# Side-chain changes in a minibinder against a GH16 domain-containing protein

The surface covered by the binder spanned several strands and the surrounding loops of a GH16 domain-containing protein from Propionibacteriales. It combined tryptophans and other nonpolar side chains with acidic residues and arginines. The binders described here were never made or assayed, so all structures and effects on binding are computed.

Target sequence, possibly one domain of the protein: MVVALLVGGTSLPSSASHPTAGYAVAEGRSSVAVTPSGVPGRWRLVFSDEFGGTRLDLDRWRPNWLAGSDREVTKPVNSAELAAYDPRQVRVAQGSLRLRAVRRDIRDNRGRRYQYASGLVQSRHDYRFRYGYAEARMFLAANTDPSLADVGSCGPNWPAFWLNGENHPEDGEIDVMECLSDDDVAWHYWWAGGVRGGYPDRWRASMPGGGGWHTFGVNWQPGRLTFYYDGRKVGTHTRGVTGSPHYLILNHGISGPEVKVPATLMIDYVRVWKTRR

Starting sequence of the 93-residue minibinder: MSVKYEVKEDGTIKFILKRYKDKDKKKLVEITLEVKKNEDGTVKSKIGEAEFEKKNLKKAKRYIKIYMIKQGGFEELVDEVLKILEERLGKKK

Backbone model:
């Protein structure tokens, strides 16, 4: 039997240059076999990192906040954060991206001192896109689970998956998920006209389904952003929707005053699809 | 640098947040922050056009801090705003 990797279709997407090409199991149609669950539409996979190797793919990601190289320790994204972003805190192992927050006396590439170091990956130099469905699968430990004290959780730390335009806020910022308090998963959209945000649970638990693996996604179309949590729609925004290219970011932020260190945030995959005609 | 605020009749605290947008001090940016603690202990906030409601003041203060920094660049005013919120809406009452 010809292995599904050799499926006779010339329709096999060029995702062979991406880790997700291996997800086209049995039928060898990687774009067909890997589609968004619960998200309406017809989709073609255009970007993926499945984190299946032992190293960060530097053709997709840089492991710091917008430095020109892959080796620099950088300042945090904004002044609400307490950690420098250090390439040494970024690992790929055991099928996941691992962003480890630690207590560490460290200086950034401009000599500023921090008491924490953490991990961030961003695609600004290597991948930007306009419109499509973007999704990450992330593990978030329940804050009450002492057996996961060294695993990333939603609060007190600030895990995030987000998309950024070139210029804030004029080009937009799409926060697919971020945690700003204990088990309180939120989405936000920032633009020149303001900010909107939502979360599934102002009323109750902040992470429906509890601690564990979850998917976070945004369907970004002209004039519309639709946010997804575990394949279910959790928000829609239609005002001032960006048409500017965005890059991908995942980071394990620390805002304090409570911190969880050492702790490792795990990401199973990042995928981007475009609408199929 | 000082934070101007007023307390409305319904108990809402309204802050007027001001800073210059440019180095030449030609363009003043002003936004409002309104914060109200409801009878059930939830806290409703509005900063510019963003509105949110949180379970308690501790969670609201965390979101207000982030919004002040990201939306308006008002990071230098954060500590004073949070101090006023704790003094006015904290559980000592």
């Amino acid at each position: 039997m010809v292995v599904a990797l050799l499926v006779g279709g010339t329709s096999l997407p060029s995702s062979a240059s991406h880790p997700t090409a291996g997800y086209a199991v049995a039928e060898g149609r990687s774009s067909v076999a890997v589609t968004p669950s619960g998200v309406p539409g017809r989709w073609r996979l255009v970007f993926s990192d499945e984190f299946g190797g032992t190293r960060l793919d530097l053709d997709r990601w840089r492991p710091n906040w917008l430095a020109g190289s892959d080796r620099e320790v950088t300042k945090p994204v904004n002044s609400a954060e307490l950690a420098a972003y250090d390439p040494r805190q970024v690992r790929v192992a055991q099928g996941s991206l691992r962003l480890r927050a630690v207590r560490r006396d460290i200086r950034d590439n401009r000599g500023r001192r921090y008491q924490y170091a953490s991990g961030l990956v961003q695609s600004r130099h290597d991948y930007r896109f306009r419109y499509g469905y973007a999704e990450a699968r992330m593990f978030l430990a329940a804050n009450t689970d002492p057996s996961l004290a060294d695993v990333g959780s939603c609060g007190p730390n600030w895990p995030a998956f987000w998309l950024n335009g070139e210029n804030h806020p004029e080009d937009g910022e799409i926060d697919v998920m971020e945690c700003l308090s204990d088990d309180d998963v939120a989405w936000h959209y920032w633009w020149a006209g303001g900010v909107r945000g939502g979360y599934p649970d102002r009323w109750r638990a902040s992470m429906p389904g509890g601690g564990g693996w979850h998917t976070f996604g945004v369907n970004w179309q002209p004039g519309r952003l639709t946010f997804y949590y575990d394949g279910r729609k959790v928000g829609t925004h239609t005002r001032g929707v960006t048409g500017s290219p965005h890059y991908l970011i995942l980071n394990h932020g620390i805002s304090g005053p409570e911190v969880k260190v050492p702790a490792t945030l795990m990401i199973d995959y990042v995928r981007v699809w475009k609408t199929r005609r | 640098m000082s934070v101007k605020y007023e307390v409305k009749e319904d108990g809402t605290i309204k802050f007027i947040l001001k800073r210059y947008k440019d180095k030449d001090k030609k363009k003043l940016v002003e936004i409002t922050l309104e914060v109200k603690k409801n009878e059930d202990g939830t806290v409703k906030s509005k900063i510019g056009e963003a509105e949110f409601e949180k379970k308690n003041l501790k969670k609201a203060k965390r979101y207000i801090k982030i919004y002040m920094i990201k939306q308006g660049g008002f990071e230098e005013l954060v500590d004073e705003v949070l101090k006023i919120l704790e003094e006015r809406l904290g559980k000592k009452k």

The starting binder met the target mainly through its fifth strand and first helix. The strand ran past target Val195 and Arg202, while the helix lay against target Trp158, Leu180, His188 and Trp190. Each candidate was built on and compared with the best design so far, called the reference. All mutations were in the binder.

## 1. p.Glu49Lys/p.Lys70Glu

The pair p.Glu49Lys/p.Lys70Glu gave a large predicted loss. In the reference, binder loop residue Glu49 formed a salt bridge with target Arg239, and binder helix residue Lys70 paired with target Glu173 and Asp175. Both reversals probably introduced repulsion, but the candidate could not be placed reliably on the target, leaving its contacts unknown.

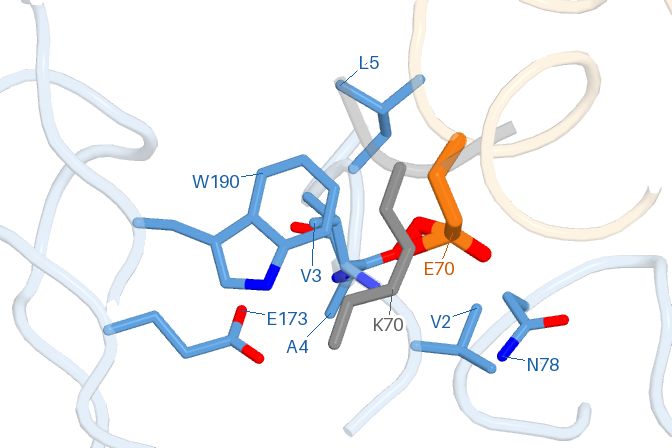
Binder p.Lys70Glu is shown with the old side chain gray, the new one orange and target residues, including Asn78, Glu173 and Trp190, blue. Dashes in these pictures mark polar contacts in a single prediction; the text goes by what most predictions agree on, which may be fewer bonds.

## 2. p.Ile69Val/p.Lys70Ala

Computed binding went down with p.Ile69Val/p.Lys70Ala. On the binder helix, Ile69 had rested against target Asn78 and Ala80, and Lys70 had reached past target Trp190 to its acidic partners. No dependable binding arrangement emerged. Lost charge and packing were plausible causes, although the mutations' effects could not be separated.

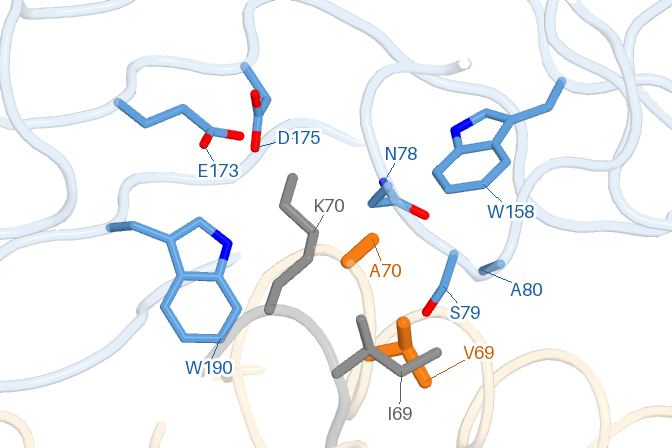
Binder p.Ile69Val/p.Lys70Ala is shown with target Asn78, Ala80, Glu173, Asp175 and Trp190.

## 3. p.Arg62Pro/p.Lys70His

The combination p.Arg62Pro/p.Lys70His was expected to hurt. Binder Arg62 had hydrogen-bonded to target Ser255 and to the backbone of target Pro156 and Leu180. Proline cannot donate such bonds and tends to disturb helices, while histidine is shorter than lysine and mostly uncharged. Either could have mattered, but the candidate's position on the target was uncertain.

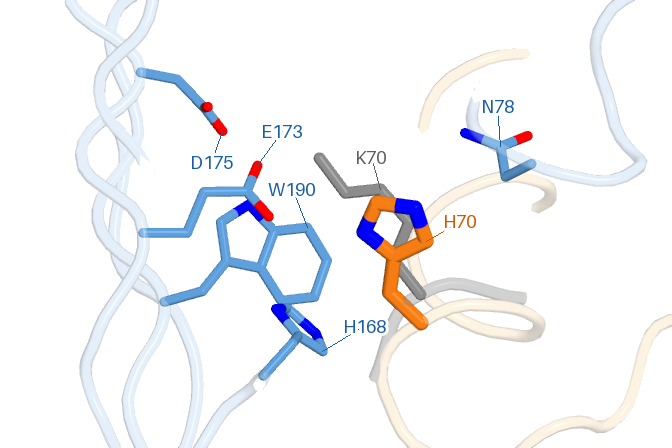
Binder p.Lys70His appears with target His168, Glu173, Asp175 and Trp190.

## 4. p.Lys54Leu/p.Ile69Tyr

The mutations p.Lys54Leu/p.Ile69Tyr were predicted to be harmless but brought no gain, so the reference stood. On the binder strand, Leu54 gave up the salt bridge to target Asp184, and binder Tyr63 lost its hydrogen bond to that same residue. Binder Tyr69 lay against target Ser79 and Ala80. Either the lost bonds mattered little or the new ring compensated for them.

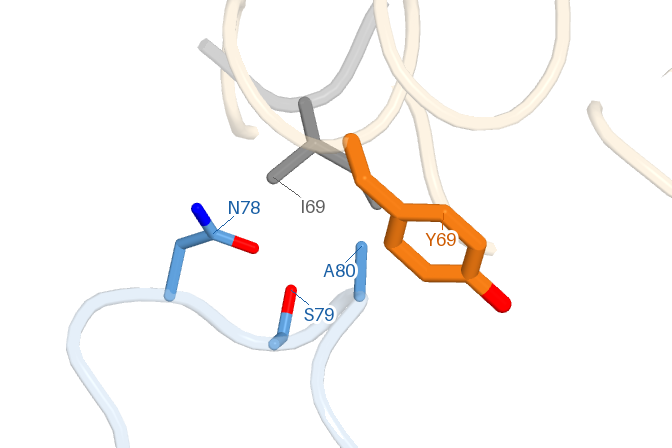
Binder p.Ile69Tyr is drawn with target Asn78, Ser79 and Ala80.

## 5. p.Tyr63Trp

Computed binding stayed about level with p.Tyr63Trp, which was not retained. Binder helix residue Tyr63 had contacted target Leu180 and Ser181 and hydrogen-bonded to target Asp184. Tryptophan instead met target Glu178, Leu180 and His188, and binder Arg62 gained a salt bridge to target Glu258. The exchange appeared roughly even.

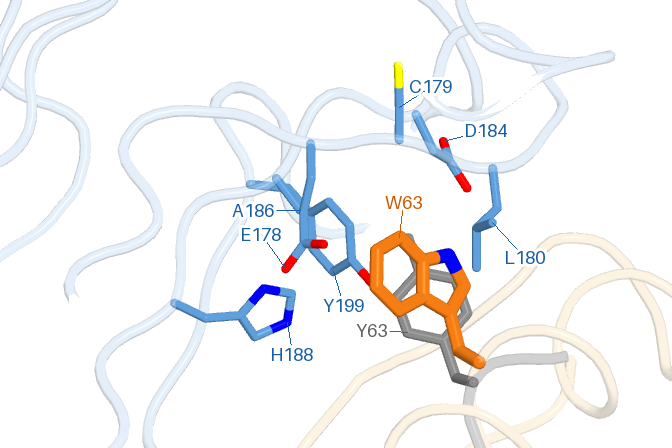
Binder p.Tyr63Trp is shown with target Glu178, Leu180, Asp184 and His188.

## 6. p.Tyr63Val

The mutation p.Tyr63Val was predicted to be helpful, and this candidate became the reference. Valine lacked tyrosine's hydrogen bond to target Asp184 but sat against target Leu180 and Tyr199. Binder Glu49 also gained contact with target Arg196. A compact nonpolar side chain seemed to fit this spot better than either aromatic residue.

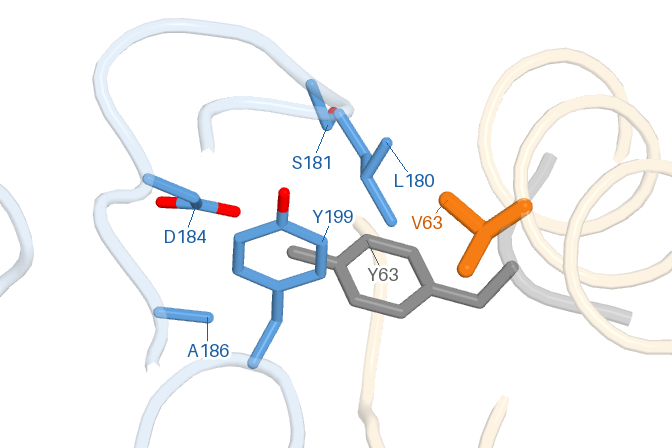
Binder p.Tyr63Val appears with target Leu180, Ser181, Asp184 and Tyr199.

## 7. p.Glu51Thr/p.Tyr67Ala

With p.Glu51Thr/p.Tyr67Ala, computed binding went down sharply. Binder helix residue Tyr67 had covered target His188 and Trp190 and hydrogen-bonded to the histidine, whereas alanine only grazed the tryptophan. The binder shifted, and its Phe52 and Glu53 parted from target Tyr199 and Arg202, respectively. Binder strand position 51 made little contact before or after, so the missing ring was the likelier cause, though not tested alone here.

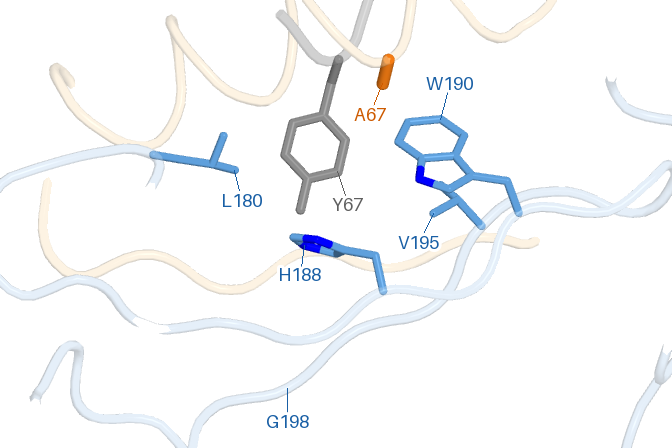
Binder p.Tyr67Ala is drawn with target Leu180, His188 and Trp190.

## 8. p.Lys70Gln

On its own, p.Lys70Gln was predicted to be harmful. In the reference, binder Lys70 formed salt bridges with target Glu173, Asp175 and Glu178 and a hydrogen bond with target His168. Glutamine kept only the contact with target Trp190. This suggested that the acidic cluster favored a positive charge over a neutral polar group.

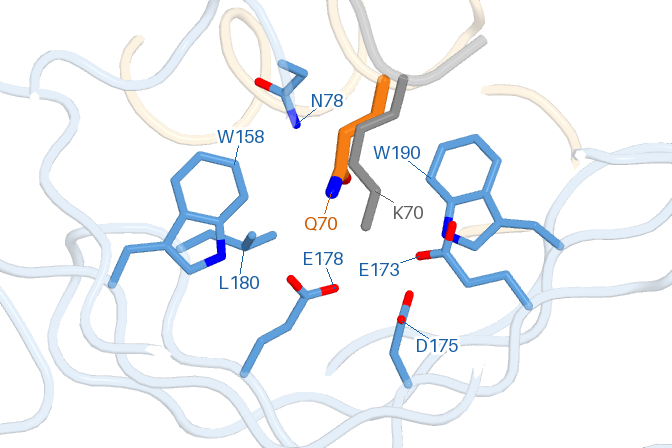
Binder p.Lys70Gln is shown with target Glu173, Asp175, Glu178 and Trp190.

## 9. p.Ala50Ile/p.Lys54Val

The strand mutations p.Ala50Ile/p.Lys54Val produced a predicted gain, and both were carried forward. Binder Ile50 extended alanine's contact with target Val195 to target Arg196. Binder Val54 surrendered the salt bridge to target Asp184 and only brushed target Ala205.

Elsewhere, binder Glu53 lost its salt bridge to target Arg202 but formed backbone-to-backbone hydrogen bonds with target Trp203 and Ala205. Binder Lys44 settled against target Trp203, and binder Glu49 lost a backbone bond to target Val195. The strand appeared to have found a better seat, for which neither mutation could be credited alone.

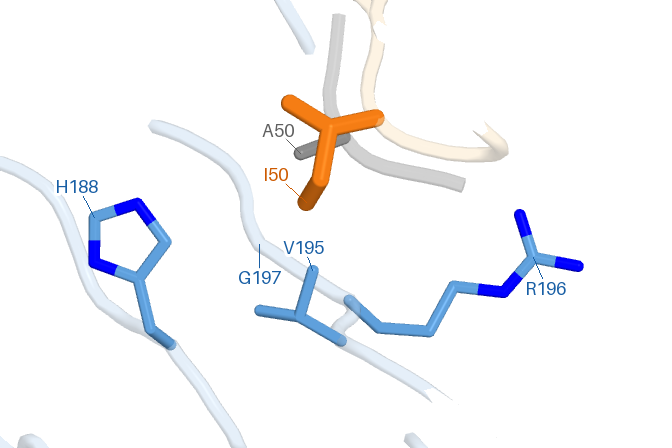
Binder p.Ala50Ile appears with target Val195, Arg196 and Gly197.

## 10. p.Lys44Thr/p.Lys59Asp

A predicted loss followed p.Lys44Thr/p.Lys59Asp. On the binder's fourth strand, Thr44 no longer reached target Trp203. On its helix, Asp59 replaced a glancing contact with a hydrogen bond to the backbone of target Asp182, but brought like charges together. Binder Arg62 also lost its bonds to target Leu180 and Ser255. A new salt bridge from binder Lys58 to target Asp182 apparently did not offset these costs.

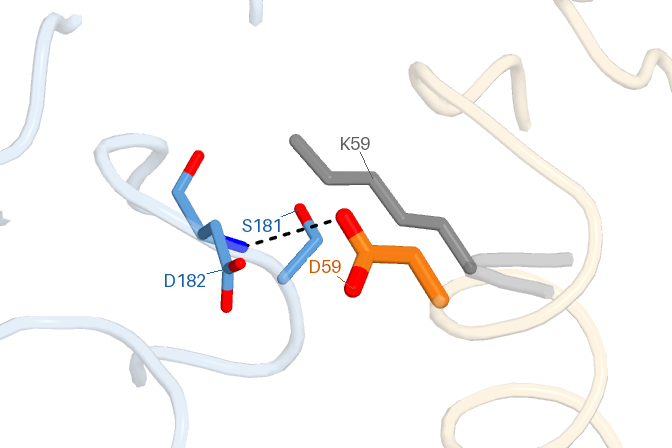
Binder p.Lys59Asp is drawn with target Ser181 and Asp182.

## 11. p.Ile50Gln/p.Glu53Asp

The pair p.Ile50Gln/p.Glu53Asp was expected to hurt greatly. Binder Gln50 traded packing against target Val195 and Arg196 for a hydrogen bond to the backbone of target Gly197. Binder Asp53 kept the backbone bonds and added a salt bridge to target Arg204, while binder Lys44 left target Trp203. The lost packing may have outweighed the new polar contacts.

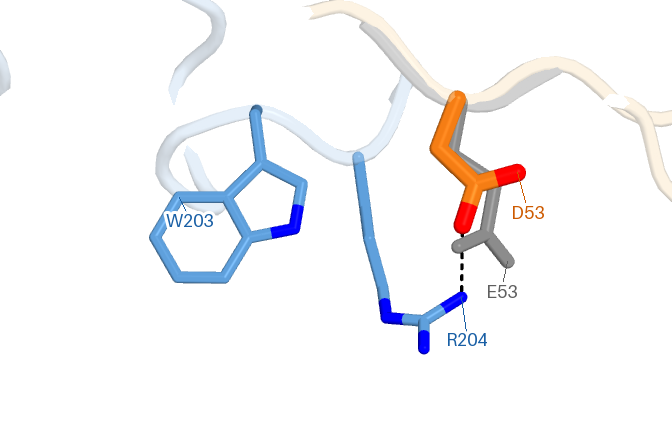
Binder p.Glu53Asp is shown with target Trp203 and Arg204.

## 12. p.Glu49Pro/p.Lys70Asp

Computed binding fell steeply with p.Glu49Pro/p.Lys70Asp. Binder Pro49 touched target Val195 but lacked glutamate's salt bridges to target Arg196 and Arg239. Binder Asp70 hydrogen-bonded to target Asn78 and stayed against target Trp190, without lysine's links to the acidic cluster. Losing charge pairing at both sites was the likely explanation.

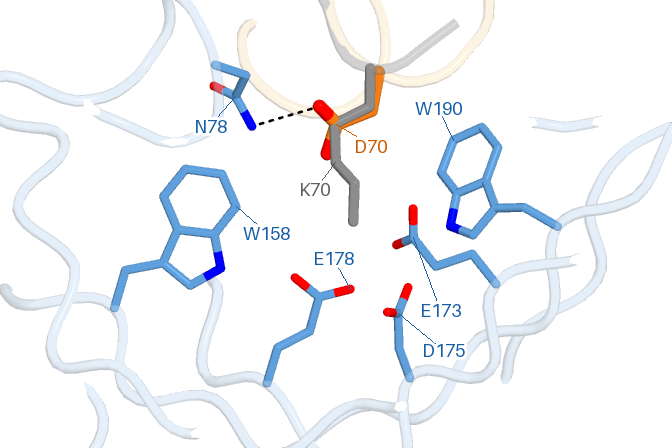
Binder p.Lys70Asp appears with target Asn78, Glu173, Asp175, Glu178 and Trp190.

## 13. p.Lys44Glu/p.Glu49Arg

The reversals p.Lys44Glu/p.Glu49Arg were predicted to be very harmful. Binder Glu44 lost lysine's contact with target Trp203. Binder Arg49 still lay against target Arg196, but placed a positive charge beside it and target Arg239, probably turning attraction into repulsion.

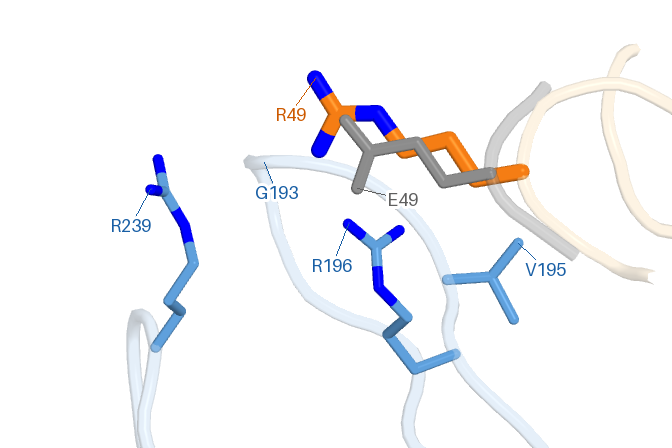
Binder p.Glu49Arg is drawn with target Val195, Arg196 and Arg239.

## 14. p.Tyr67Val

The single mutation p.Tyr67Val caused a large predicted loss. Binder Tyr67 had filled the space against target Leu180, His188 and Trp190 and hydrogen-bonded to the histidine. Valine scarcely reached the tryptophan. This isolated the tyrosine's importance, without distinguishing its ring from its hydroxyl.

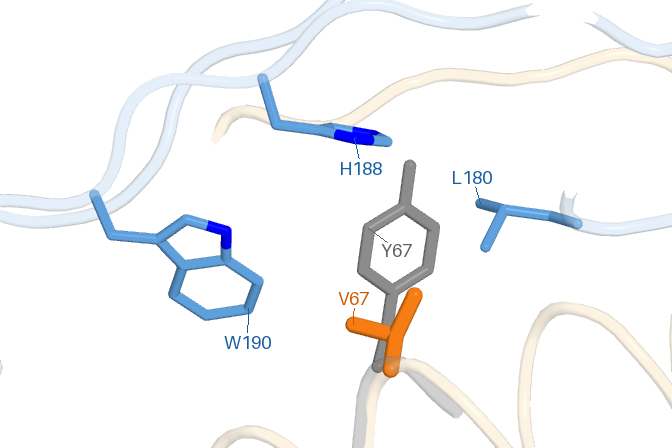
Binder p.Tyr67Val is shown with target Leu180, His188 and Trp190.

## 15. p.Arg62Lys/p.Gln71Met

Computed binding went up with p.Arg62Lys/p.Gln71Met, and both helix mutations entered the reference. Binder Lys62 kept the hydrogen bond to the backbone of target Pro156 but lost those to target Leu180 and Ser255. Binder Met71 rested on target Trp190, as glutamine had. Methionine may have suited the aromatic surface better, but the contacts alone did not explain the gain.

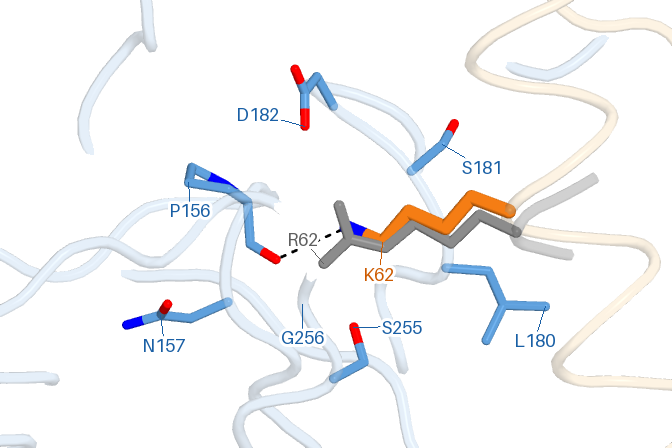
Binder p.Arg62Lys appears with target Pro156, Leu180 and Ser255.

## 16. p.Glu49Gln/p.Ile69Leu

A large predicted loss accompanied p.Glu49Gln/p.Ile69Leu. Binder Gln49 touched target Arg196 but could not keep the salt bridges to it and target Arg239. Binder Lys44 left target Trp203 and binder Glu53 lost its backbone bonds, although binder Tyr67 gained a hydrogen bond to target Tyr199. Since binder Leu69 preserved contact with target Ala80, the missing charge seemed the more probable cause.

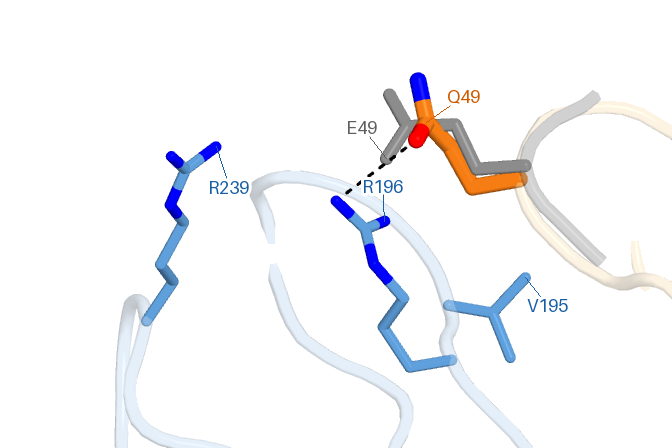
Binder p.Glu49Gln is drawn with target Val195, Arg196 and Arg239.

## 17. p.Glu9Pro/p.Ile69Val

The mutations p.Glu9Pro/p.Ile69Val were expected to hurt and were not retained. Binder loop position 9 had no lasting contact with the target in either form. Binder Val69 touched target Asn78 and Ser79 as well as isoleucine's partner, target Ala80. These contacts did not account for the loss, which might have reflected strain within the binder.

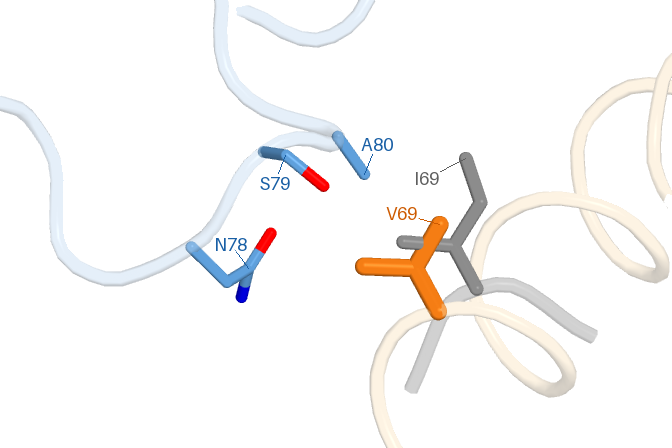
Binder p.Ile69Val is shown with target Asn78, Ser79 and Ala80.

## The resulting design

Candidate 15 was the best overall. It carried p.Ala50Ile/p.Lys54Val/p.Arg62Lys/p.Tyr63Val/p.Gln71Met, had a confidently modelled interface and showed a large predicted gain over the start.

Final sequence: MSVKYEVKEDGTIKFILKRYKDKDKKKLVEITLEVKKNEDGTVKSKIGEIEFEVKNLKKAKKVIKIYMIKMGGFEELVDEVLKILEERLGKKK

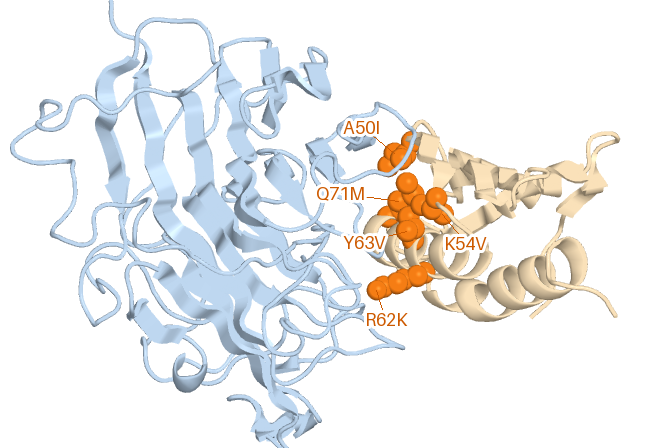
The final complex is shown with the target pale blue, the binder pale orange and side chains that differ from the start as orange spheres.

## What the predictions favored

The clearest preferences were at binder positions 49, 67 and 70. The predictions favored Glu49 facing target Arg196 and Arg239, although it was only ever mutated alongside another residue. Single mutations supported binder Tyr67 against target His188 and binder Lys70 near the acidic cluster. That lysine lay against target Trp158 and Trp190 in the final model, where its earlier salt bridges were not evident.

Along the binder helix, the favored design placed compact Val63 on target Leu180, the unvaried Ile66 on target Trp158 and Leu180, and Ile69 on target Ala80. Binder Lys62 and Met71 were favored as a pair. On the binder's strands, the predictions favored nonpolar Ile50 with Val54, an arrangement in which Glu53 bonded to the target backbone and Lys44 reached target Trp203.

The predictions argued against shrinking binder Tyr67, neutralizing or reversing binder Glu49 or Lys70 and, less certainly, placing a polar residue at binder position 50 or an acid beside target Asp182. They favored matched charges and well-fitted nonpolar side chains over simply adding hydrogen bonds.